Student: How does a binder grip a surface that mixes exposed aromatic and aliphatic side chains with charges of both signs? That is the problem on YcfA, a predicted RNA binding protein of the HicA-like family.

The target is: MRSREVIQLIEADGWYEVEVKGSHHQFRHPMKKGRVTVPHPKSDLPKGTVHSILKQAGLKQSSGFDSSNISGDAQ

The starting nanobody is: QVQLVESGGGMVQPGGSLRLSCAASGFTSEPYAMSWVRRAPGKGPEWVSTIGDRNGKTYYADSVKGRFTISRDNAKNTLYLQMNSLKPEDTALYYCARDDYDSYTGDYDLHWGQGTQVTVSS

Structure prediction before any mutation:
Amino acid sequence: MRSREVIQLIEADGWYEVEVKGSHHQFRHPMKKGRVTVPHPKSDLPKGTVHSILKQAGLKQSSGFDSSNISGDAQ
Amino acid sequence: QVQLVESGGGMVQPGGSLRLSCAASGFTSEPYAMSWVRRAPGKGPEWVSTIGDRNGKTYYADSVKGRFTISRDNAKNTLYLQMNSLKPEDTALYYCARDDYDSYTGDYDLHWGQGTQVTVSS
């Protein structure tokens, strides 16, 4: 997943950029505590990194991921 | 003493318009962002819109996109929300929020007003 796409996802939830340190873009939210940091620009973020960013943003989505159904081509 | 005071709420028919204001006073630094957040009766808070302090970049929740416009006064002490095509679902207490980032300490400092009531009913 591209870093730009991850940024668009969190911006749609209300996260806004407050600071850039090197490749690390930092975001804050008017209702959620803490910060979200996105490495940017990156053409492809690792799956674990994307998951961690979305978890920090409080956007742990089940879209394309479901703990009971994530067994590949079997049920 | 820092203060955010919302005003401009009221009662309006569906399809009507209102303009909310948020006056900021007592702040000694520039905000990183200012936002509108609303709370409907019996519901949790919902983010509405944000404007960044630098280049004026604006952000909108999908539920209000195309109907609401966030802006700031050139005097830099007043935030606005122009609300058009109002629906009963927009009925809520609307809060102004201001995010002050202290670059010296690295801490954030988020402030809220007390809210202004918007009621959309036929």

Tutor: It has to cover the greasy groups without stranding the charges. All structures and outcomes here are computed, and none is measured in an assay. Numbering runs sequentially along each chain, with no antibody scheme. Swaps are always in the binder, and each variant is compared with the baseline, the best design so far.

Student: Does swapping Lys57 to Tyr and Asp109 to Gln weaken binding?

Tutor: No, predicted binding looks unaffected, so the baseline stays. CDR2 loses the Lys57 salt bridge to target Glu11, and CDR3 loses Asp109's faint touch on target Arg28. New contacts may compensate, including a hydrogen bond from binder Tyr59 to that glutamate.

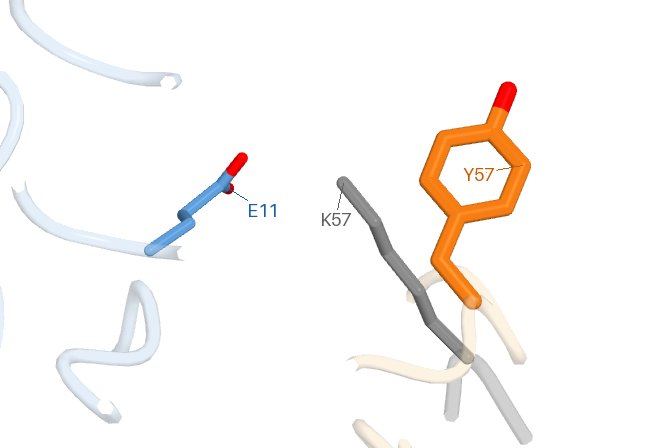
Lys57 to Tyr beside target Glu11, with the old side chain gray, the new one orange and the target blue. Here and below, any dashes link polar atoms that lie close in one sampled model; a bond that most other predictions lack is treated as absent in the text.

Student: What happens with Ala33 to Trp, Thr50 to Phe and Asp99 to His?

Tutor: Predicted binding gets much weaker, with no reliable pose. The original residues, one from each CDR, all rest against target Tyr16. Asp99 also hydrogen-bonds to it and forms a salt bridge with target Arg28. Three rings may overcrowd this spot.

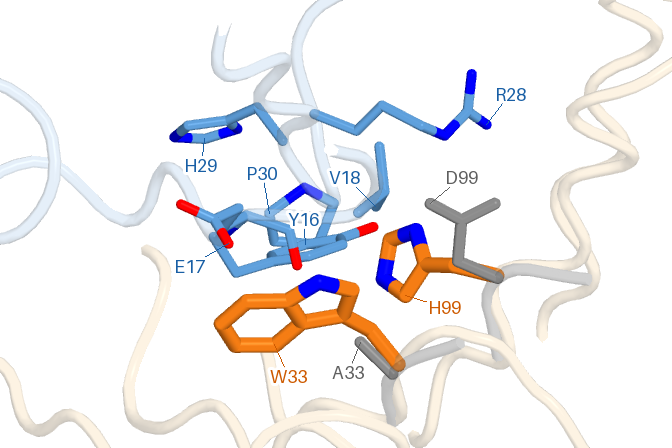
Asp99 to His and Ala33 to Trp, overlaid on the baseline pose near target Tyr16 and Arg28.

Student: Do Asp53 to Gly and Leu110 to Phe strengthen binding?

Tutor: Yes, in the prediction, and this becomes the baseline. In CDR3, Phe110 lies against target Pro30 as leucine did, and aromatic faces often suit proline rings. Position 53 in CDR2 has no steady contact either way. Binder Tyr59 and Tyr108 gain hydrogen bonds, but neither swap can be credited alone.

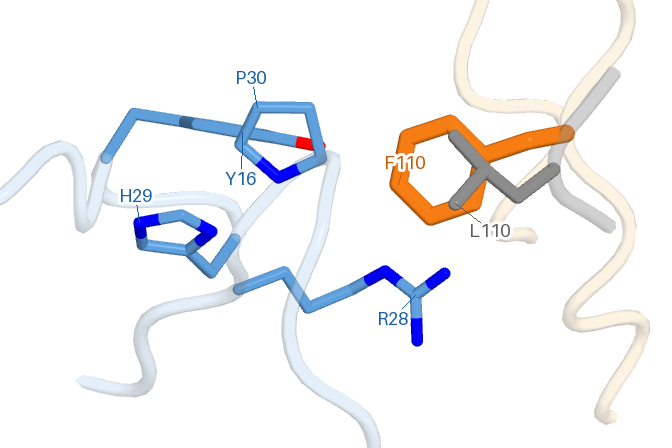
Leu110 to Phe near target His29 and Pro30.

Student: Were the binder to carry Lys57 to Asn, Ser103 to His and Phe110 to Trp, how would it fare?

Tutor: Likely far worse. Trp110 keeps target Pro30 and adds a hydrogen bond to the backbone of target His29. However, the salt bridge to target Glu11 goes, as do binder Tyr108's backbone bond to target Arg28 and the light touch of CDR3's Ser103 on target Glu19.

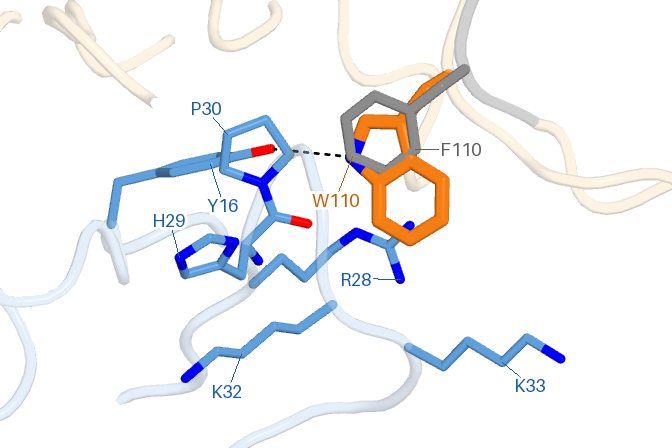
Phe110 to Trp near target His29 and Pro30.

Student: True or false: Ala33 to Phe with Tyr101 to Asn would boost affinity.

Tutor: False; predicted affinity goes down. Phe33 reaches target Val18 as well as Tyr16. But in CDR3, Tyr101 covers target Val18 and Arg28 and hydrogen-bonds to target Glu19 and Arg35. The shorter asparagine keeps none of this, which may outweigh the gain.

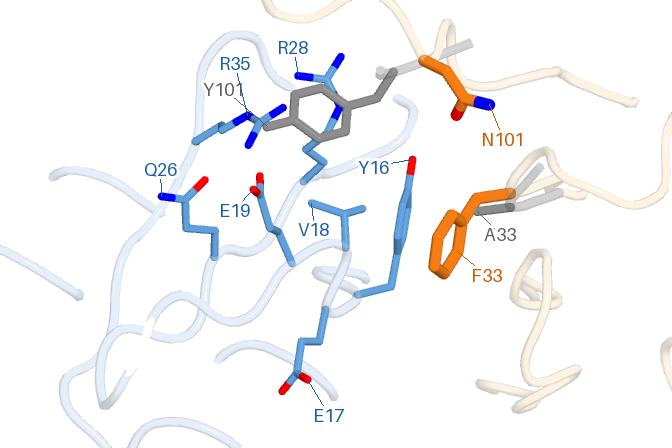
Tyr101 to Asn and Ala33 to Phe near target Tyr16, Val18 and Arg35.

Student: Do Ala33 to Lys and Tyr101 to Glu weaken binding?

Tutor: Yes, the predicted loss is large, and no dependable complex emerges. Plausibly, lysine crowds a charge against target Tyr16, while glutamate cannot replace a ring lying over target Val18 and Arg28.

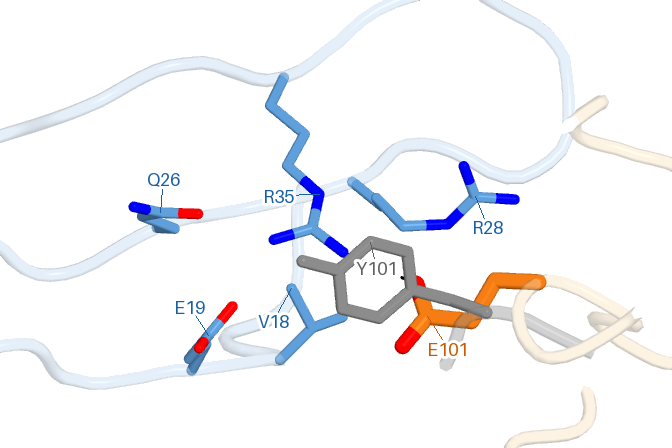
Tyr101 to Glu near target Val18, Arg28 and Arg35.

Student: What happens if we go with Thr50 to Leu and Asp99 to Tyr?

Tutor: Modelled binding gets far weaker, and the binder's placement is uncertain. Both swaps add bulk beside target Tyr16, and the charge that pairs with target Arg28 disappears. Either could be responsible.

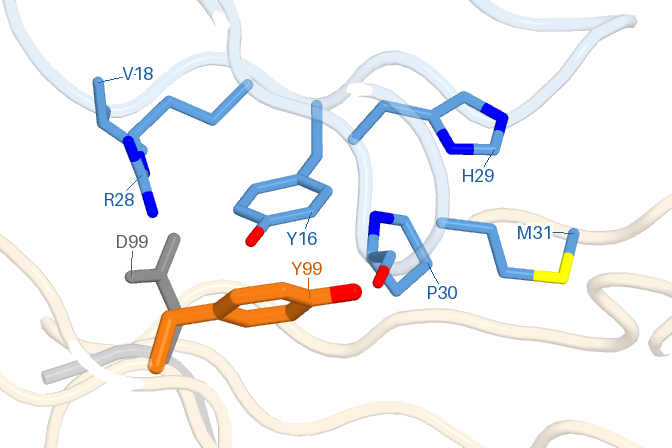
Asp99 to Tyr, overlaid on the baseline pose near target Tyr16 and Arg28.

Student: Do Asp99 to Leu and Phe110 to Ile strengthen binding?

Tutor: No, expected binding falls steeply, without a trustworthy pose. Leucine is close to aspartate in size, so I suspect the loss of polar bonds to target Tyr16 and Arg28, although the ring on target Pro30 goes too.

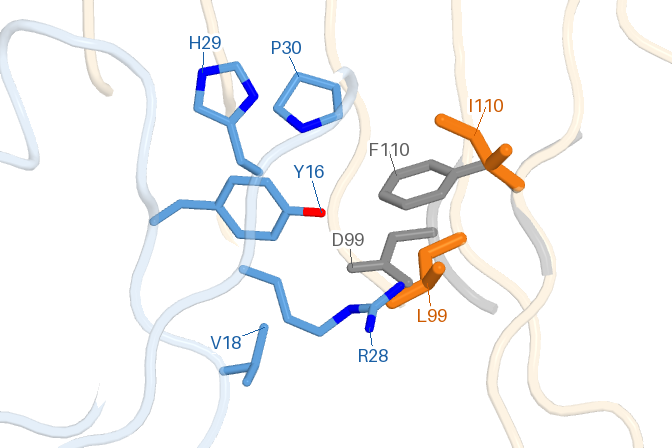
Asp99 to Leu and Phe110 to Ile, overlaid on the baseline pose near target Tyr16, Arg28 and Pro30.

Student: How would a variant with Ala33 to Met and Ser35 to Leu fare?

Tutor: Likely worse than the baseline. These CDR1 positions keep their respective partners, target Tyr16 and Pro30, and Leu35 now reaches the tyrosine too. The contacts don't explain the decline.

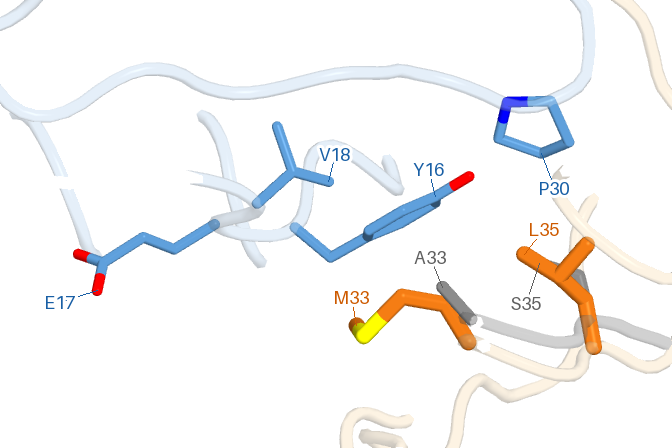
Ser35 to Leu and Ala33 to Met near target Tyr16 and Pro30.

Student: True or false: Ala33 to Val with Ser35 to Gln would raise affinity.

Tutor: False; computed affinity drops sharply, and no convincing pose remains. The small originals sit against target Tyr16 and Pro30, where there may be little room for branching or length.

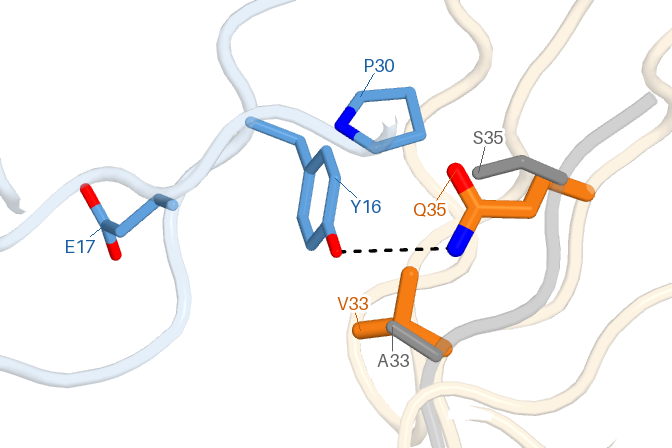
Ser35 to Gln and Ala33 to Val near target Tyr16 and Pro30.

Student: Do Ala33 to Pro, Thr50 to Ser and Tyr108 to Glu weaken binding?

Tutor: No, they are predicted to strengthen it, and all three enter the baseline. Compact Pro33 stays against target Tyr16, while Ser50 only grazes it. In CDR3, Glu108 trades tyrosine's hydrogen bonds to target Arg28 and Arg35 for a salt bridge with the former. Binder Trp112 also meets target Pro30. Better fit or charge pairing could explain the gain.

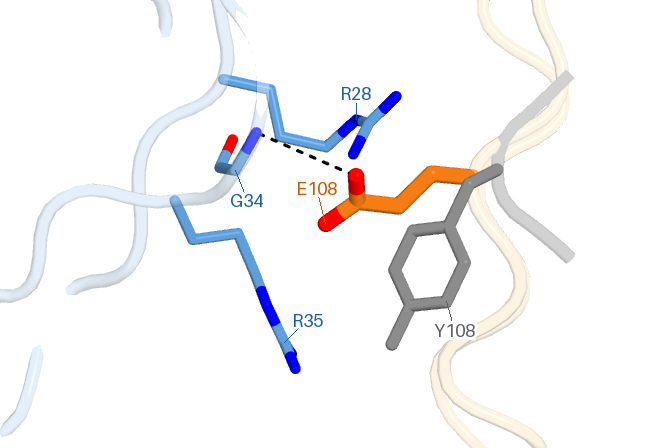
Tyr108 to Glu near target Arg28 and Arg35.

Student: What happens with Pro33 to Asn and Tyr59 to Lys?

Tutor: Predicted binding gets much weaker. Asn33 still touches target Tyr16. In CDR2, Lys59 gains a salt bridge to target Glu11 but gives up tyrosine's contact with target Tyr16 and its hydrogen bond to the backbone of target Glu17. That may be a poor exchange.

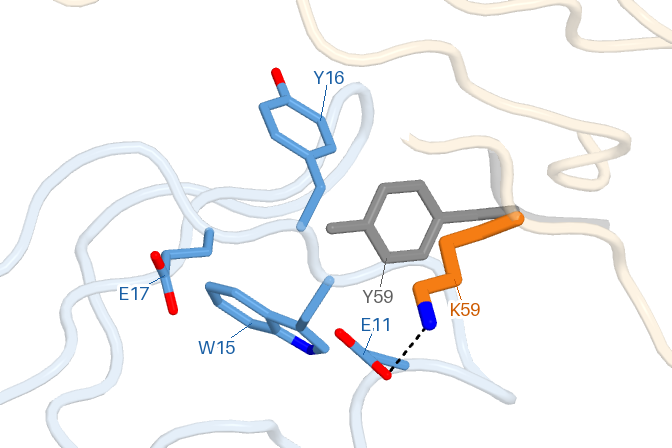
Tyr59 to Lys near target Glu11, Tyr16 and Glu17.

Student: Do Pro33 to Asn, Ser35 to Asp and Glu108 to Ile strengthen binding?

Tutor: No, modelled binding is far weaker. Ile108 replaces the salt bridge to target Arg28 with a backbone hydrogen bond, though binder Asp107 takes over the pairing. Asn33 and Asp35 both lie against target Tyr16, with Asp35 still on target Pro30. Shielding such polar groups from water may be costly.

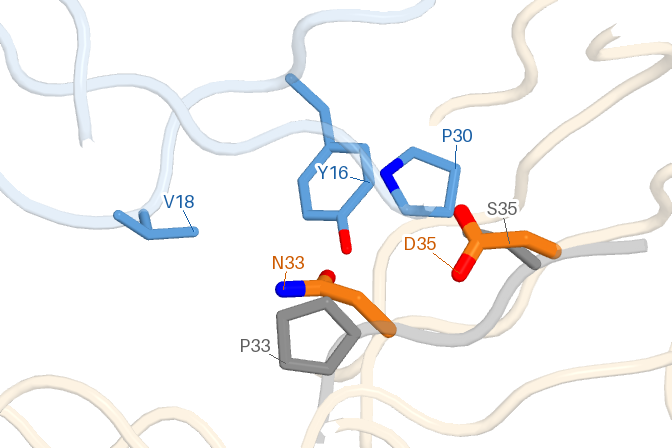
Ser35 to Asp and Pro33 to Asn near target Tyr16 and Pro30.

Student: Were the binder to carry Ser35 to Tyr and Tyr101 to Arg, how would it do?

Tutor: Likely far worse, with no settled pose. A large ring may not fit where serine meets target Pro30, and Arg101 would bring positive charge to where tyrosine contacts target Arg28 and Arg35.

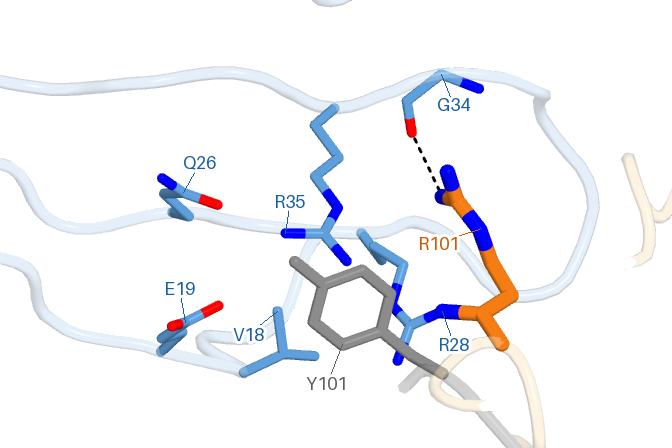
Tyr101 to Arg near target Arg28 and Arg35.

Student: True or false: Thr58 to Leu with Glu108 to Tyr would boost affinity.

Tutor: True, predicted affinity goes up, making this the baseline. Position 58 in CDR2 has no steady target contact before or after. The restored Tyr108 merely brushes target Arg28, giving up the salt bridge, and binder Tyr101 lets go of target Arg35. The contacts don't account for this gain.

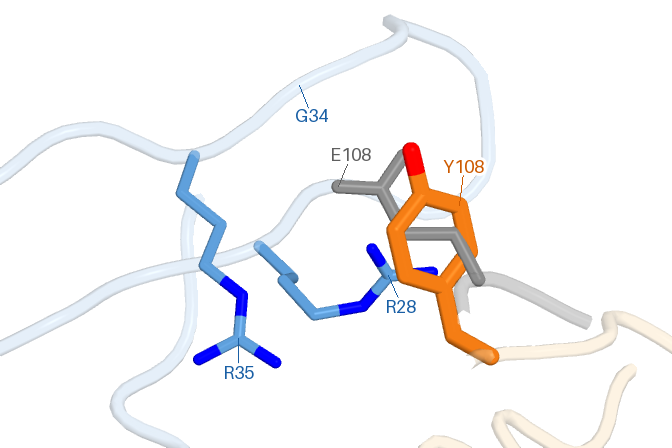
Glu108 to Tyr near target Arg28 and Arg35.

Student: Do Pro33 to Ile and Tyr59 to Lys weaken binding?

Tutor: Yes, greatly in the prediction, which leaves the pose unresolved. Both originals touch target Tyr16, so adding bulk at one and removing the ring at the other may spoil the fit around it.

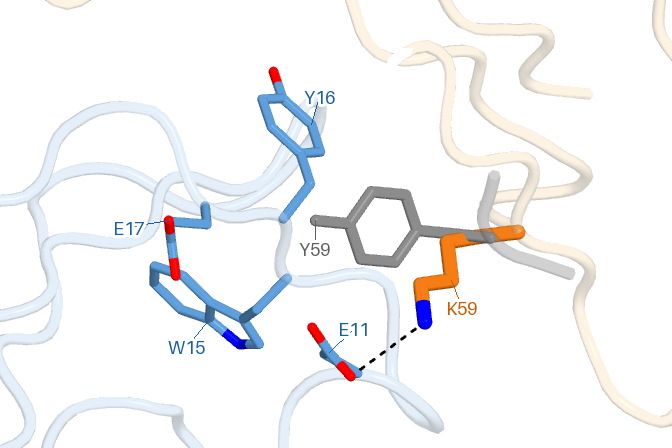
Tyr59 to Lys beside target Glu11, Tyr16 and Glu17.

Student: What happens if we go with Tyr101 to Leu and Phe110 to Asn?

Tutor: Expected binding gets weaker. Leu101 keeps target Val18 but loses the hydrogen bond to its backbone and the contact with target Arg28. Asn110 leaves target Pro30, and binder Lys57 loses its salt bridge. The smaller side chains probably cover this surface less well.

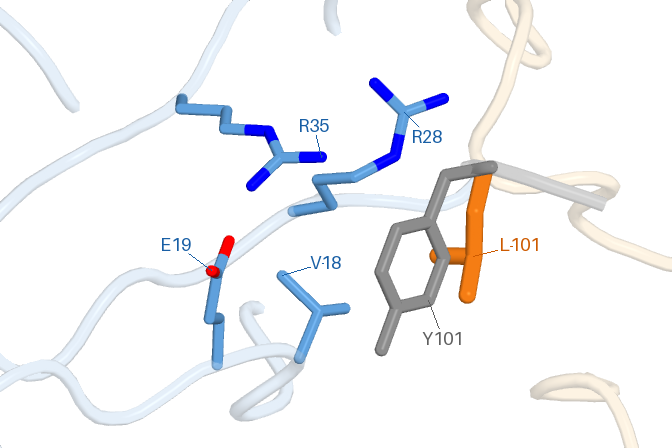
Tyr101 to Leu near target Val18 and Arg28.

Student: Which design comes out best overall?

Tutor: The one carrying Ala33 to Pro, Thr50 to Ser, Asp53 to Gly, Thr58 to Leu and Leu110 to Phe. It is predicted to bind far better than the start, with a confidently modelled interface.

Its sequence is: QVQLVESGGGMVQPGGSLRLSCAASGFTSEPYPMSWVRRAPGKGPEWVSSIGGRNGKLYYADSVKGRFTISRDNAKNTLYLQMNSLKPEDTALYYCARDDYDSYTGDYDFHWGQGTQVTVSS

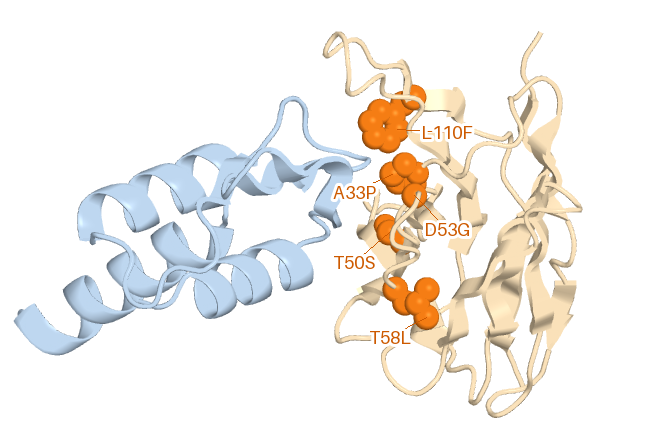
The final complex, with the target pale blue, the binder pale orange and side chains that differ from the start as orange spheres.

Student: So what does this target want from a binder?

Tutor: The predictions favor surrounding target Tyr16 with a compact proline or alanine at binder position 33, tyrosine at 59 and aspartate at 99. That aspartate also pairs with target Arg28, while binder Tyr101 covers the arginine and target Val18. Target Pro30 suits a small serine at binder position 35 and phenylalanine at 110. The binder's framework residues Val37, Pro45, Trp47 and Trp112, never varied here, add a hydrophobic surface around target Pro30 and Met31.

Salt bridges from binder positions 57 and 108 appear dispensable. The predictions disfavor variants with bulkier or charged residues at 33 and 35, and those lacking Asp99, Tyr59 or Tyr101. Because the swaps come in groups, these preferences are inferences, but they point toward a close, uncrowded fit around target Tyr16 and Pro30, with an acidic partner for target Arg28.